# Antibody substitutions against a Thorsellia thiosulfate sulfurtransferase

A helical glutamate, bordered by phenylalanines and other nonpolar residues, marks the site where this antibody Fv meets thiosulfate sulfurtransferase from Thorsellia. The target sequence may represent one domain of the protein. All structures and binding effects here are computed, not measured, and may be mistaken.

Target: MTQEFKAIGIEEARKLIEEGAVLLDIRDIQTYQMIRHANALHLTNDSVSHYLTTLEFESPILIVCYHGHSSQNVAQFFAESGFSAVFSVNGGMTAWAQLFPDDCIEGSL

Starting design: VH: DVHLQESGPGLVKPSQSLSLTCYVTGYSITSDYFWTWIRQFPGNKLEWMGYISFNGKTSYNPSLKNRISITRDTSKNQFFLKLNSVTAEDTASYYCAARHRRSGGALNYWGQGTTLTVSS VL: QIVLTQSPAIMSASPGEKVTLTCSASSTVILDLLYWYQQKPGSSPKLWIYSTSKLASGVPARFSGSGSGTSYSLTISSLEAEDGASYFCHQYSNGVFTFGGGTKLEIK

Modelled complex:
Amino acid sequence: MTQEFKAIGIEEARKLIEEGAVLLDIRDIQTYQMIRHANALHLTNDSVSHYLTTLEFESPILIVCYHGHSSQNVAQFFAESGFSAVFSVNGGMTAWAQLFPDDCIEGSL
Amino acid sequence: DVHLQESGPGLVKPSQSLSLTCYVTGYSITSDYFWTWIRQFPGNKLEWMGYISFNGKTSYNPSLKNRISITRDTSKNQFFLKLNSVTAEDTASYYCAARHRRSGGALNYWGQGTTLTVSS
Amino acid sequence: QIVLTQSPAIMSASPGEKVTLTCSASSTVILDLLYWYQQKPGSSPKLWIYSTSKLASGVPARFSGSGSGTSYSLTISSLEAEDGASYFCHQYSNGVFTFGGGTKLEIK
Repeated sequence: MTQEFKAIGIEEARKLIEEGAVLLDIRDIQTYQMIRHANALHLTNDSVSHYLTTLEFESPILIVCYHGHSSQNVAQFFAESGFSAVFSVNGGMTAWAQLFPDDCIEGSL
Repeated sequence: DVHLQESGPGLVKPSQSLSLTCYVTGYSITSDYFWTWIRQFPGNKLEWMGYISFNGKTSYNPSLKNRISITRDTSKNQFFLKLNSVTAEDTASYYCAARHRRSGGALNYWGQGTTLTVSS
Repeated sequence: QIVLTQSPAIMSASPGEKVTLTCSASSTVILDLLYWYQQKPGSSPKLWIYSTSKLASGVPARFSGSGSGTSYSLTISSLEAEDGASYFCHQYSNGVFTFGGGTKLEIK
């Protein structure tokens, strides 16, 4: 199978967010609420249909998980659905929160 | 609504190629869907074979990729399956189906299926 | 490739009984995007449950789906004669669709 997403580092992801990319966090609700990127939207089984329906196919989409592994499978899924600019974030939120804590917020939605 | 109907020869000899047509009505094959082939073996096991998308991109089950070809004719609103070098193990019911690009993987529409027997 | 295992292959139950069918995955299913299809003899499969727990259009409310990660189930709260069919689970990952082996539900 041809890889249709791009795996990128956190600094490149931060630049894309500044340029308007959508950040989707796929971690469970407890982890997401505990600490997350301030701009992150929660991608779950319940929300995936909403984002598949409402996001423009040309919108840059970043997928983030704990460590950057499961986000690759989800990024591939979005790319294979026809989204043209899909990225997985290496190191995940574990690395992001350590390297750039000021990007993150804590607590309930 | 999307309607799909398979058509094929019913019987193919070992080592030959099978060829199937899916007739699509109610929707253009150039829009929105991944146009899919699935087969069901005796004993009811289902196997995804591959698709051709609304924009003409193909994807195949790795177990079949040396033998399979999926093509389309947009002027006839049809897509096709070719499977080379068949054996008795390719005897199955063959379905065409459609997955909407926004549906998250669901196979929303299925044809009625056509049985294909590989026998000497 | 994720292997989906459904057991038992054949199950019998009487009208009015609660029935639970299971589907186990060899690894985590992306976003719990697991689907169920109902197939009656002589007919093609029909989408029955999508995204683990959401009923397809026209599916009776006695059906429900649940699960997460690698373990999923389809439950019929009170079996009706018309529910006799084969039920298949299905998922998509890394460009490949895989199906479980199916459970044939027979009505006593």

Numbering is sequential along each chain. Antibody residues are marked heavy or light, and all others belong to the target. The glutamate is E80, initially contacted by light Y92 and G95. Each mutant is made from, and compared with, the best design so far.

## Light L31->Q

Light L31, in CDR-L1, rests against L43, V48 and V74, and its backbone hydrogen-bonds to N45. The mutant is predicted to bind far worse. It has no reliable placement on the target, probably because a polar amide suits this nonpolar patch poorly.

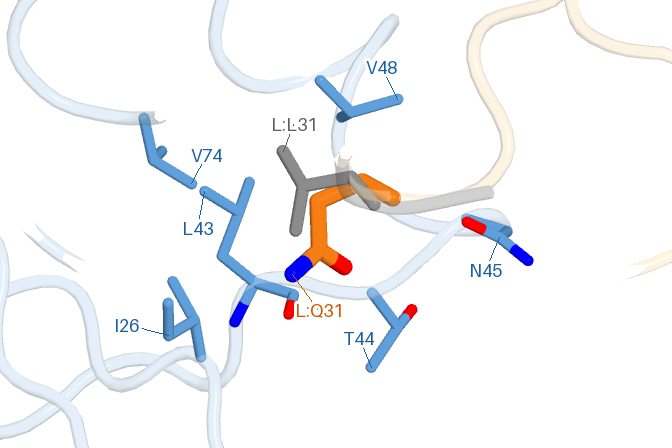
Light L31->Q near target L43, N45, V48 and V74, with the old side chain gray, the new one orange and target residues blue. Dashes in these pictures mark polar contacts in a single prediction; the discussion ignores those that don't recur across predictions.

## Light I30->Y

The neighboring light I30 lies against N73. With tyrosine here, the modelled interaction gets weaker. The ring reaches S70 as well as N73, and heavy Y51 gains a hydrogen bond to E80, but light Y92 loses its own and light L31 leaves V48. The larger side chain may displace the loop.

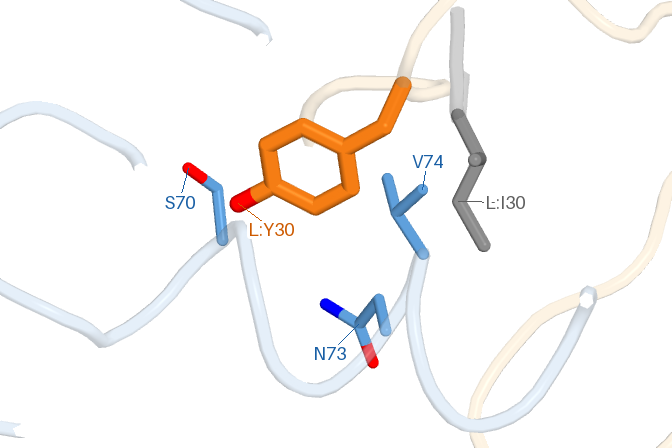
Light I30->Y beside target S70, N73 and V74.

## Heavy R101->D

In CDR-H3, heavy R101 lies along F57 and hydrogen-bonds to the G82 backbone. Predicted binding is far worse with aspartate, and the complex cannot be modelled with confidence. A short acidic side chain probably neither covers the ring nor donates a hydrogen bond to a backbone carbonyl.

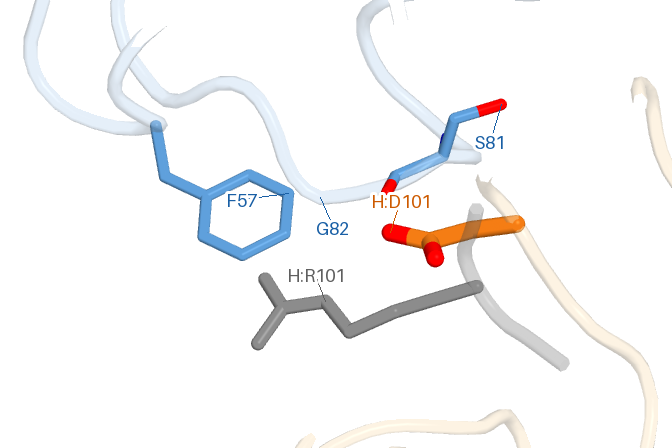
Heavy R101->D near target F57, S81 and G82.

## Light Y92->F

Light Y92, in CDR-L3, contacts F77 and E80 and hydrogen-bonds to the latter. This mutant is predicted to bind better and becomes the best design so far.

Phenylalanine keeps the ring contacts while giving up the hydrogen bond. Heavy Y51 now bonds to E80, heavy R99 to its backbone, and light S51 gains a bond to N45. Removing the hydroxyl may let E80 settle against the heavy chain.

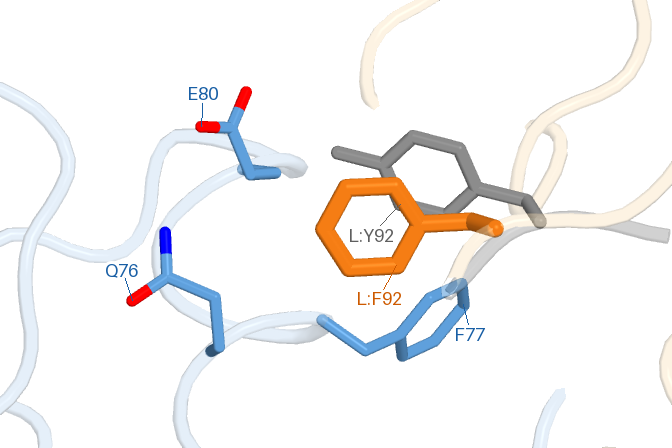
Light Y92->F beside target Q76, F77 and E80.

## Heavy F34->H

Heavy F34, in CDR-H1, sits against E80 and S81. The modelled interaction gets much weaker with histidine. It hydrogen-bonds to the E80 backbone but loses the packing, while the bonds from heavy R99 to that backbone and light S51 to N45 disappear. The smaller, polar ring may compete with heavy R99 while covering less of the helix.

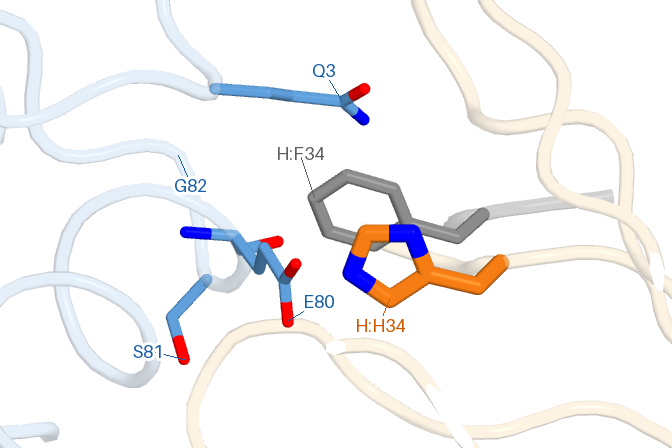
Heavy F34->H near target E80, S81 and G82.

## Light F97->W

Light F97, in CDR-L3, has no consistent contact with the target. The tryptophan mutant is predicted to bind better, and the substitution is carried forward. Tryptophan makes no consistent contact either, so the contacts do not explain the gain. The larger ring may support the surrounding loops.

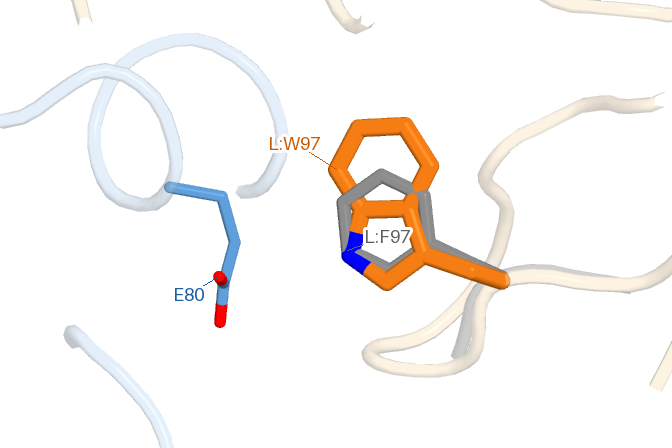
Light F97->W with target E80.

## Heavy R101->K

Lysine replaces the heavy-chain arginine that contacts F57 and the G82 backbone. The mutant is predicted to bind far worse. Lysine still touches F57 but misses G82. Heavy T58 gains a bond to the M1 backbone, whereas a salt bridge from heavy R99 to E80 and the bond from light S51 to N45 are lost. Taken with the aspartate result, this suggests that arginine's reach and guanidinium group matter beyond its charge.

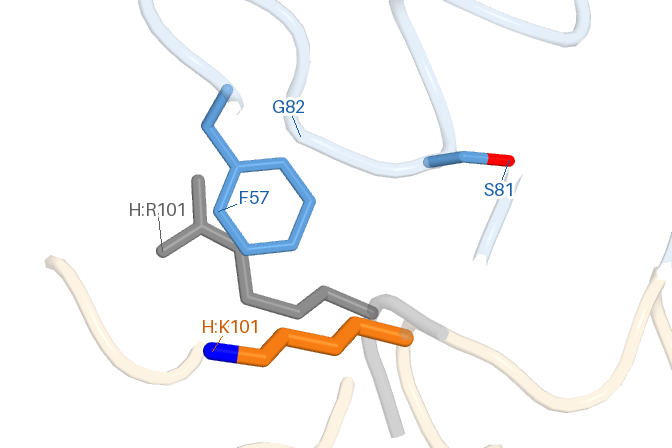
Heavy R101->K near target F57, S81 and G82.

## Heavy S59->Y

Heavy S59, in CDR-H2, touches T2 near the target's N-terminus. With tyrosine, the modelled interaction gets much weaker. The new ring lies against E80, while heavy Y51 loses its packing there, heavy R99 its salt bridge, and light L31 its contact with T44. The added bulk appears to crowd out the glutamate's existing partners.

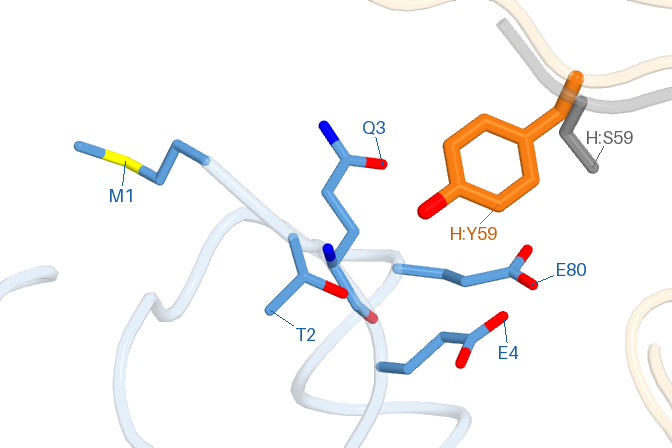
Heavy S59->Y near target T2, Q3 and E80.

## Light F92->E

Light F92 now rests against Q76, F77 and E80. Glutamate here is predicted to bind far worse. The ring contacts vanish and a negative charge sits close to E80, which loses its packing with heavy Y51 and its bonds to heavy R99. Repulsion and lost aromatic surface probably both contribute.

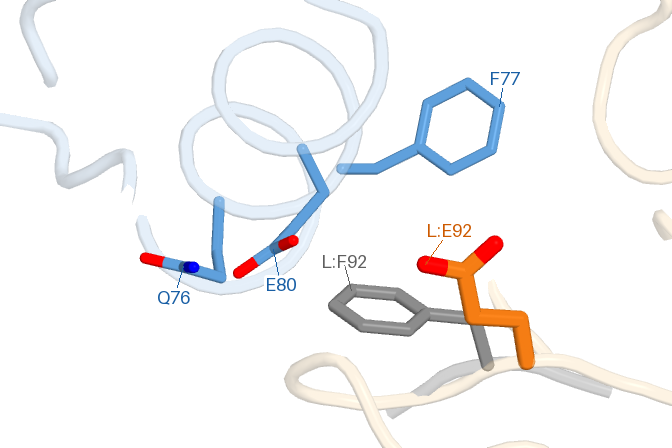
Light F92->E beside target Q76, F77 and E80.

## Light G95->D

In the best design so far, light G95 of CDR-L3 only grazes Q76. Predicted binding gets worse with aspartate. It lies against Q76 and hydrogen-bonds to it, but also brings its charge near E80, and light S51 loses its bond to N45. Repulsion seems to outweigh the new contact.

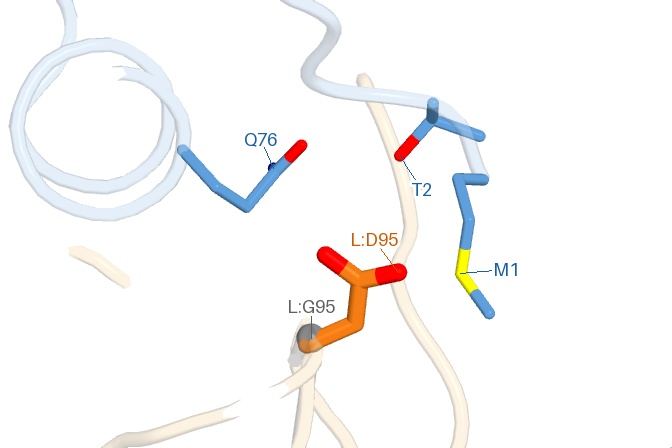
Light G95->D near target M1, T2 and Q76.

## Light D32->G

Light D32, in CDR-L1, touches N45 and hydrogen-bonds to it through the backbone. The modelled interaction stays about the same, and aspartate is retained. Glycine loses the packing but keeps the bond, suggesting that the main chain does the useful work here.

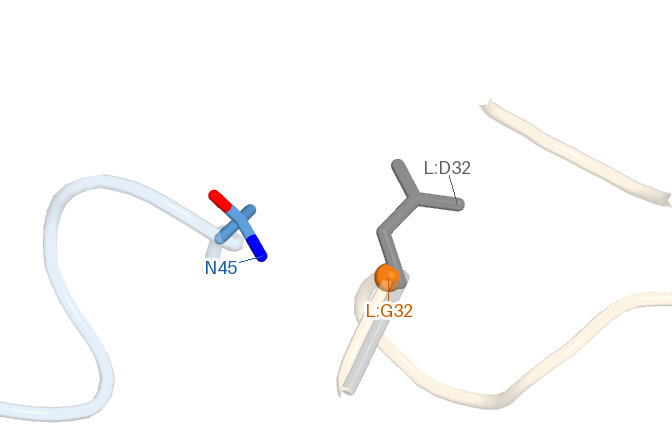
Light D32->G beside target N45.

## Heavy S53->H

Heavy S53, in CDR-H2, makes only slight contact with Q3. The histidine mutant is predicted to bind far worse. Its ring just brushes E80 and G82, while heavy Y51 loses its packing against E80, heavy R99 its salt bridge, and light S51 its bond to N45. As at heavy 59, a bulkier residue seems to disturb the arrangement around E80.

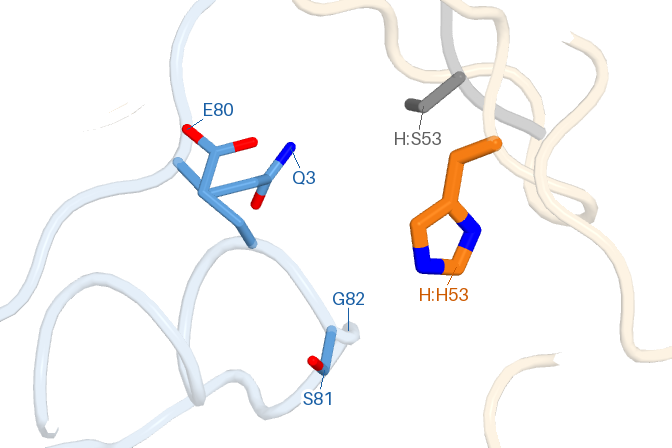
Heavy S53->H near target Q3, E80 and G82.

## Heavy Y60->D

Heavy Y60, in CDR-H2, makes no lasting contact with the target. Predicted binding is essentially unchanged, and the substitution is not kept. Aspartate also stays clear of the target, which probably explains why so large a chemical change is tolerated.

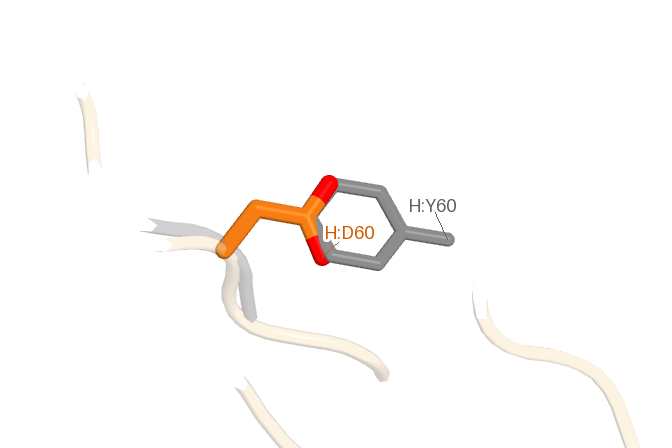
Heavy Y60->D, with no target residue close enough to draw.

## Heavy G104->Q + light I30->S

Heavy G104, in CDR-H3, skims L52 and F77, while light I30 now lies against N73, V74 and F77. The modelled interaction gets stronger, and this mutant becomes the best design so far.

Heavy Q104 hydrogen-bonds to S49 and lies along S49, L52 and T53, whereas light S30 only brushes N73 and V74. Light L31 gains contact with I26 and light W97 with F77, although heavy R102 loses its bond to the T53 backbone. Glutamine may fill an empty space while serine lets light L31 sit deeper, but neither substitution is tested alone, so the credit stays with the pair.

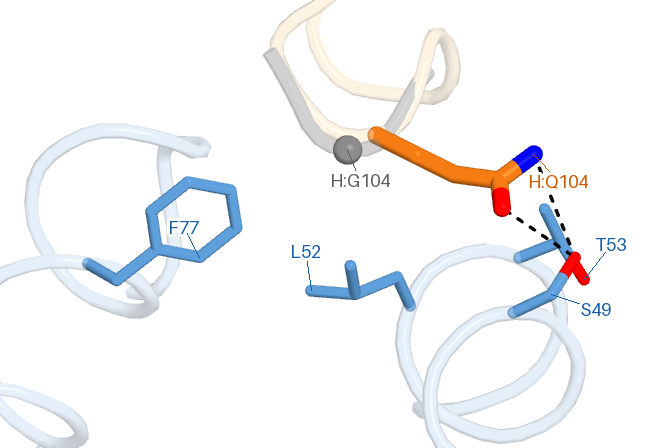
Heavy G104->Q beside target S49, L52, T53 and F77.

## Heavy Y51->R + light L31->I

Heavy Y51, in CDR-H2, contacts Q3 and E80 and hydrogen-bonds to E80. Light L31 nestles among I26, L43, T44, V48 and V74, with its backbone bonded to N45. Together the substitutions are predicted to bind far worse, and no dependable binding arrangement emerges. Arginine may fit poorly despite complementing the charge of E80, or isoleucine may branch too early for the leucine pocket. Their effects cannot be separated.

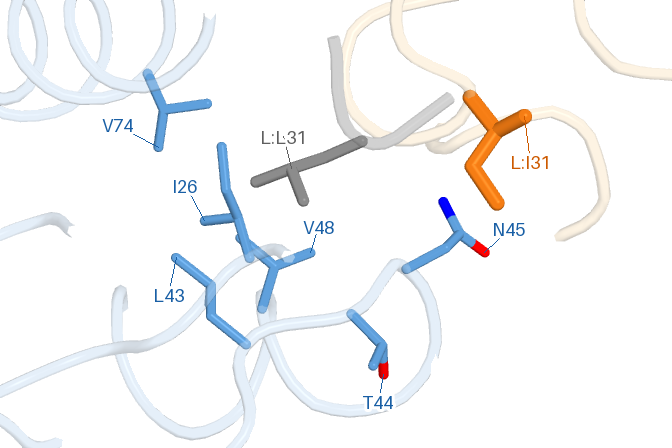
Light L31->I, laid onto the earlier design's pose, near target I26, L43, V48 and V74.

## Light G95->E

Light G95 still makes only glancing contact with Q76. With glutamate, the modelled interaction gets much weaker. The side chain lies against Q76 with its charge near E80, and E80 loses its contacts with heavy Y51 and its salt bridge to heavy R99. New contacts from heavy R102 to L52 and T53 do not compensate. Both acids tried here point to repulsion by E80, though losing glycine's flexibility may also matter.

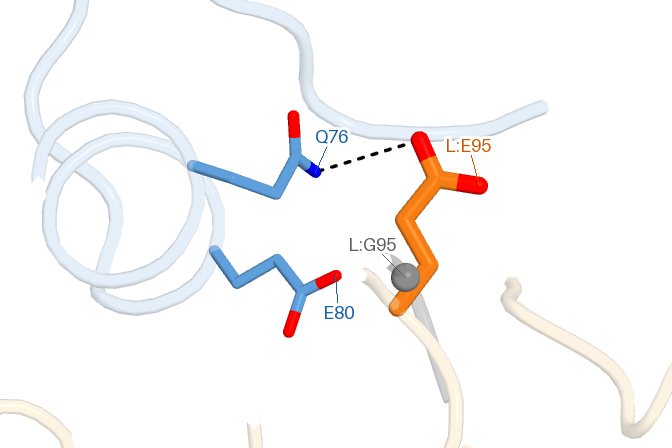
Light G95->E near target Q76 and E80.

## Heavy R101->K + heavy G105->S

Heavy R101 contacts F57 and the G82 backbone, and heavy G105, in the same loop, grazes F77. The mutant is predicted to bind far worse, and its position on the target is uncertain. Lysine alone is already costly in an earlier design and could account for this, leaving the effect of serine unknown.

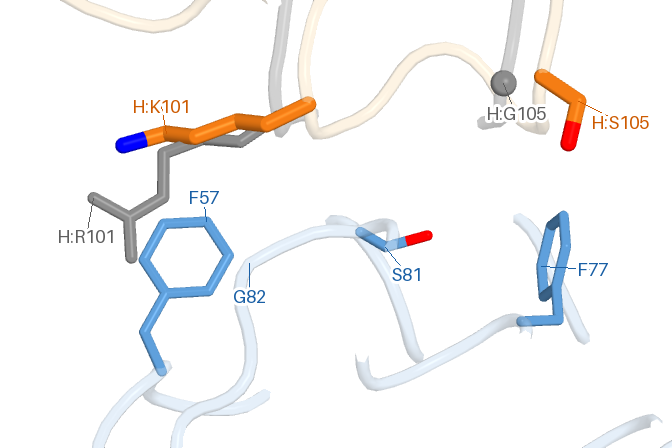
Heavy R101->K + heavy G105->S near target F57, F77 and G82.

## Light L31->S

Serine replaces the light-chain leucine that sits among I26, L43, T44, V48 and V74 and bonds to N45 through its backbone. Predicted binding is far worse, with no trustworthy model of the complex. Serine probably leaves the pocket unfilled. Together with the glutamine result, this suggests a need for nonpolar bulk of the right shape.

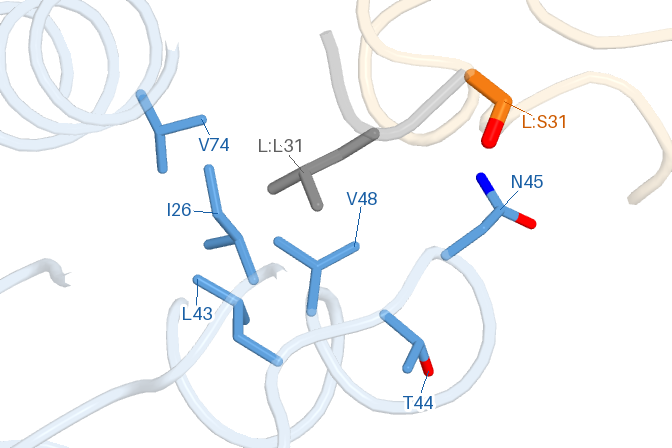
Light L31->S, laid onto the earlier design's pose, near target I26, L43, V48 and V74.

## The resulting design

The best design overall carries light Y92->F + light F97->W + heavy G104->Q + light I30->S. It is predicted to bind far better than the starting design, and its interface is modelled with confidence.

Final design: VH: DVHLQESGPGLVKPSQSLSLTCYVTGYSITSDYFWTWIRQFPGNKLEWMGYISFNGKTSYNPSLKNRISITRDTSKNQFFLKLNSVTAEDTASYYCAARHRRSQGALNYWGQGTTLTVSS VL: QIVLTQSPAIMSASPGEKVTLTCSASSTVSLDLLYWYQQKPGSSPKLWIYSTSKLASGVPARFSGSGSGTSYSLTISSLEAEDGASYFCHQFSNGVWTFGGGTKLEIK

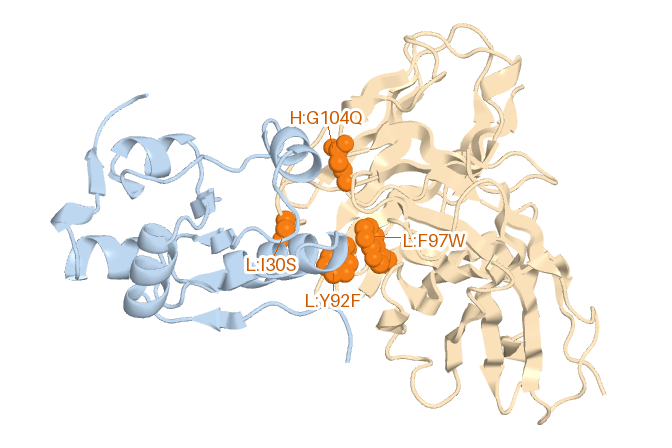
The whole final complex, with the target pale blue, the binder pale orange and side chains that differ from the start as orange spheres.

## What this target wants from a binder

Around E80, the predictions favor a salt bridge from heavy R99, a hydrogen bond from heavy Y51, and phenylalanines at heavy 34 and light 92. Light F92, L33 and W97 also cover the nearby F77.

Elsewhere they favor leucine at light 31 for the pocket formed by I26, L43, V48 and V74, and arginine at heavy 101 for F57 and the G82 backbone. Heavy R102 bonds to the L52 and L55 backbones, and light 31, 32 and 51 hold N45, though no substitution tests heavy 102 or light 51. Glutamine at heavy 104, reaching S49, is favored in combination with serine at light 30.

The predictions argue against acids at light 92 or 95, polar residues at light 31, histidine at heavy 34, lysine or aspartate at heavy 101, and bulky rings at heavy 53, heavy 59 or light 30. Light 32 and heavy 60 appear tolerant. A new contact is seldom favored when it costs the existing ones around E80.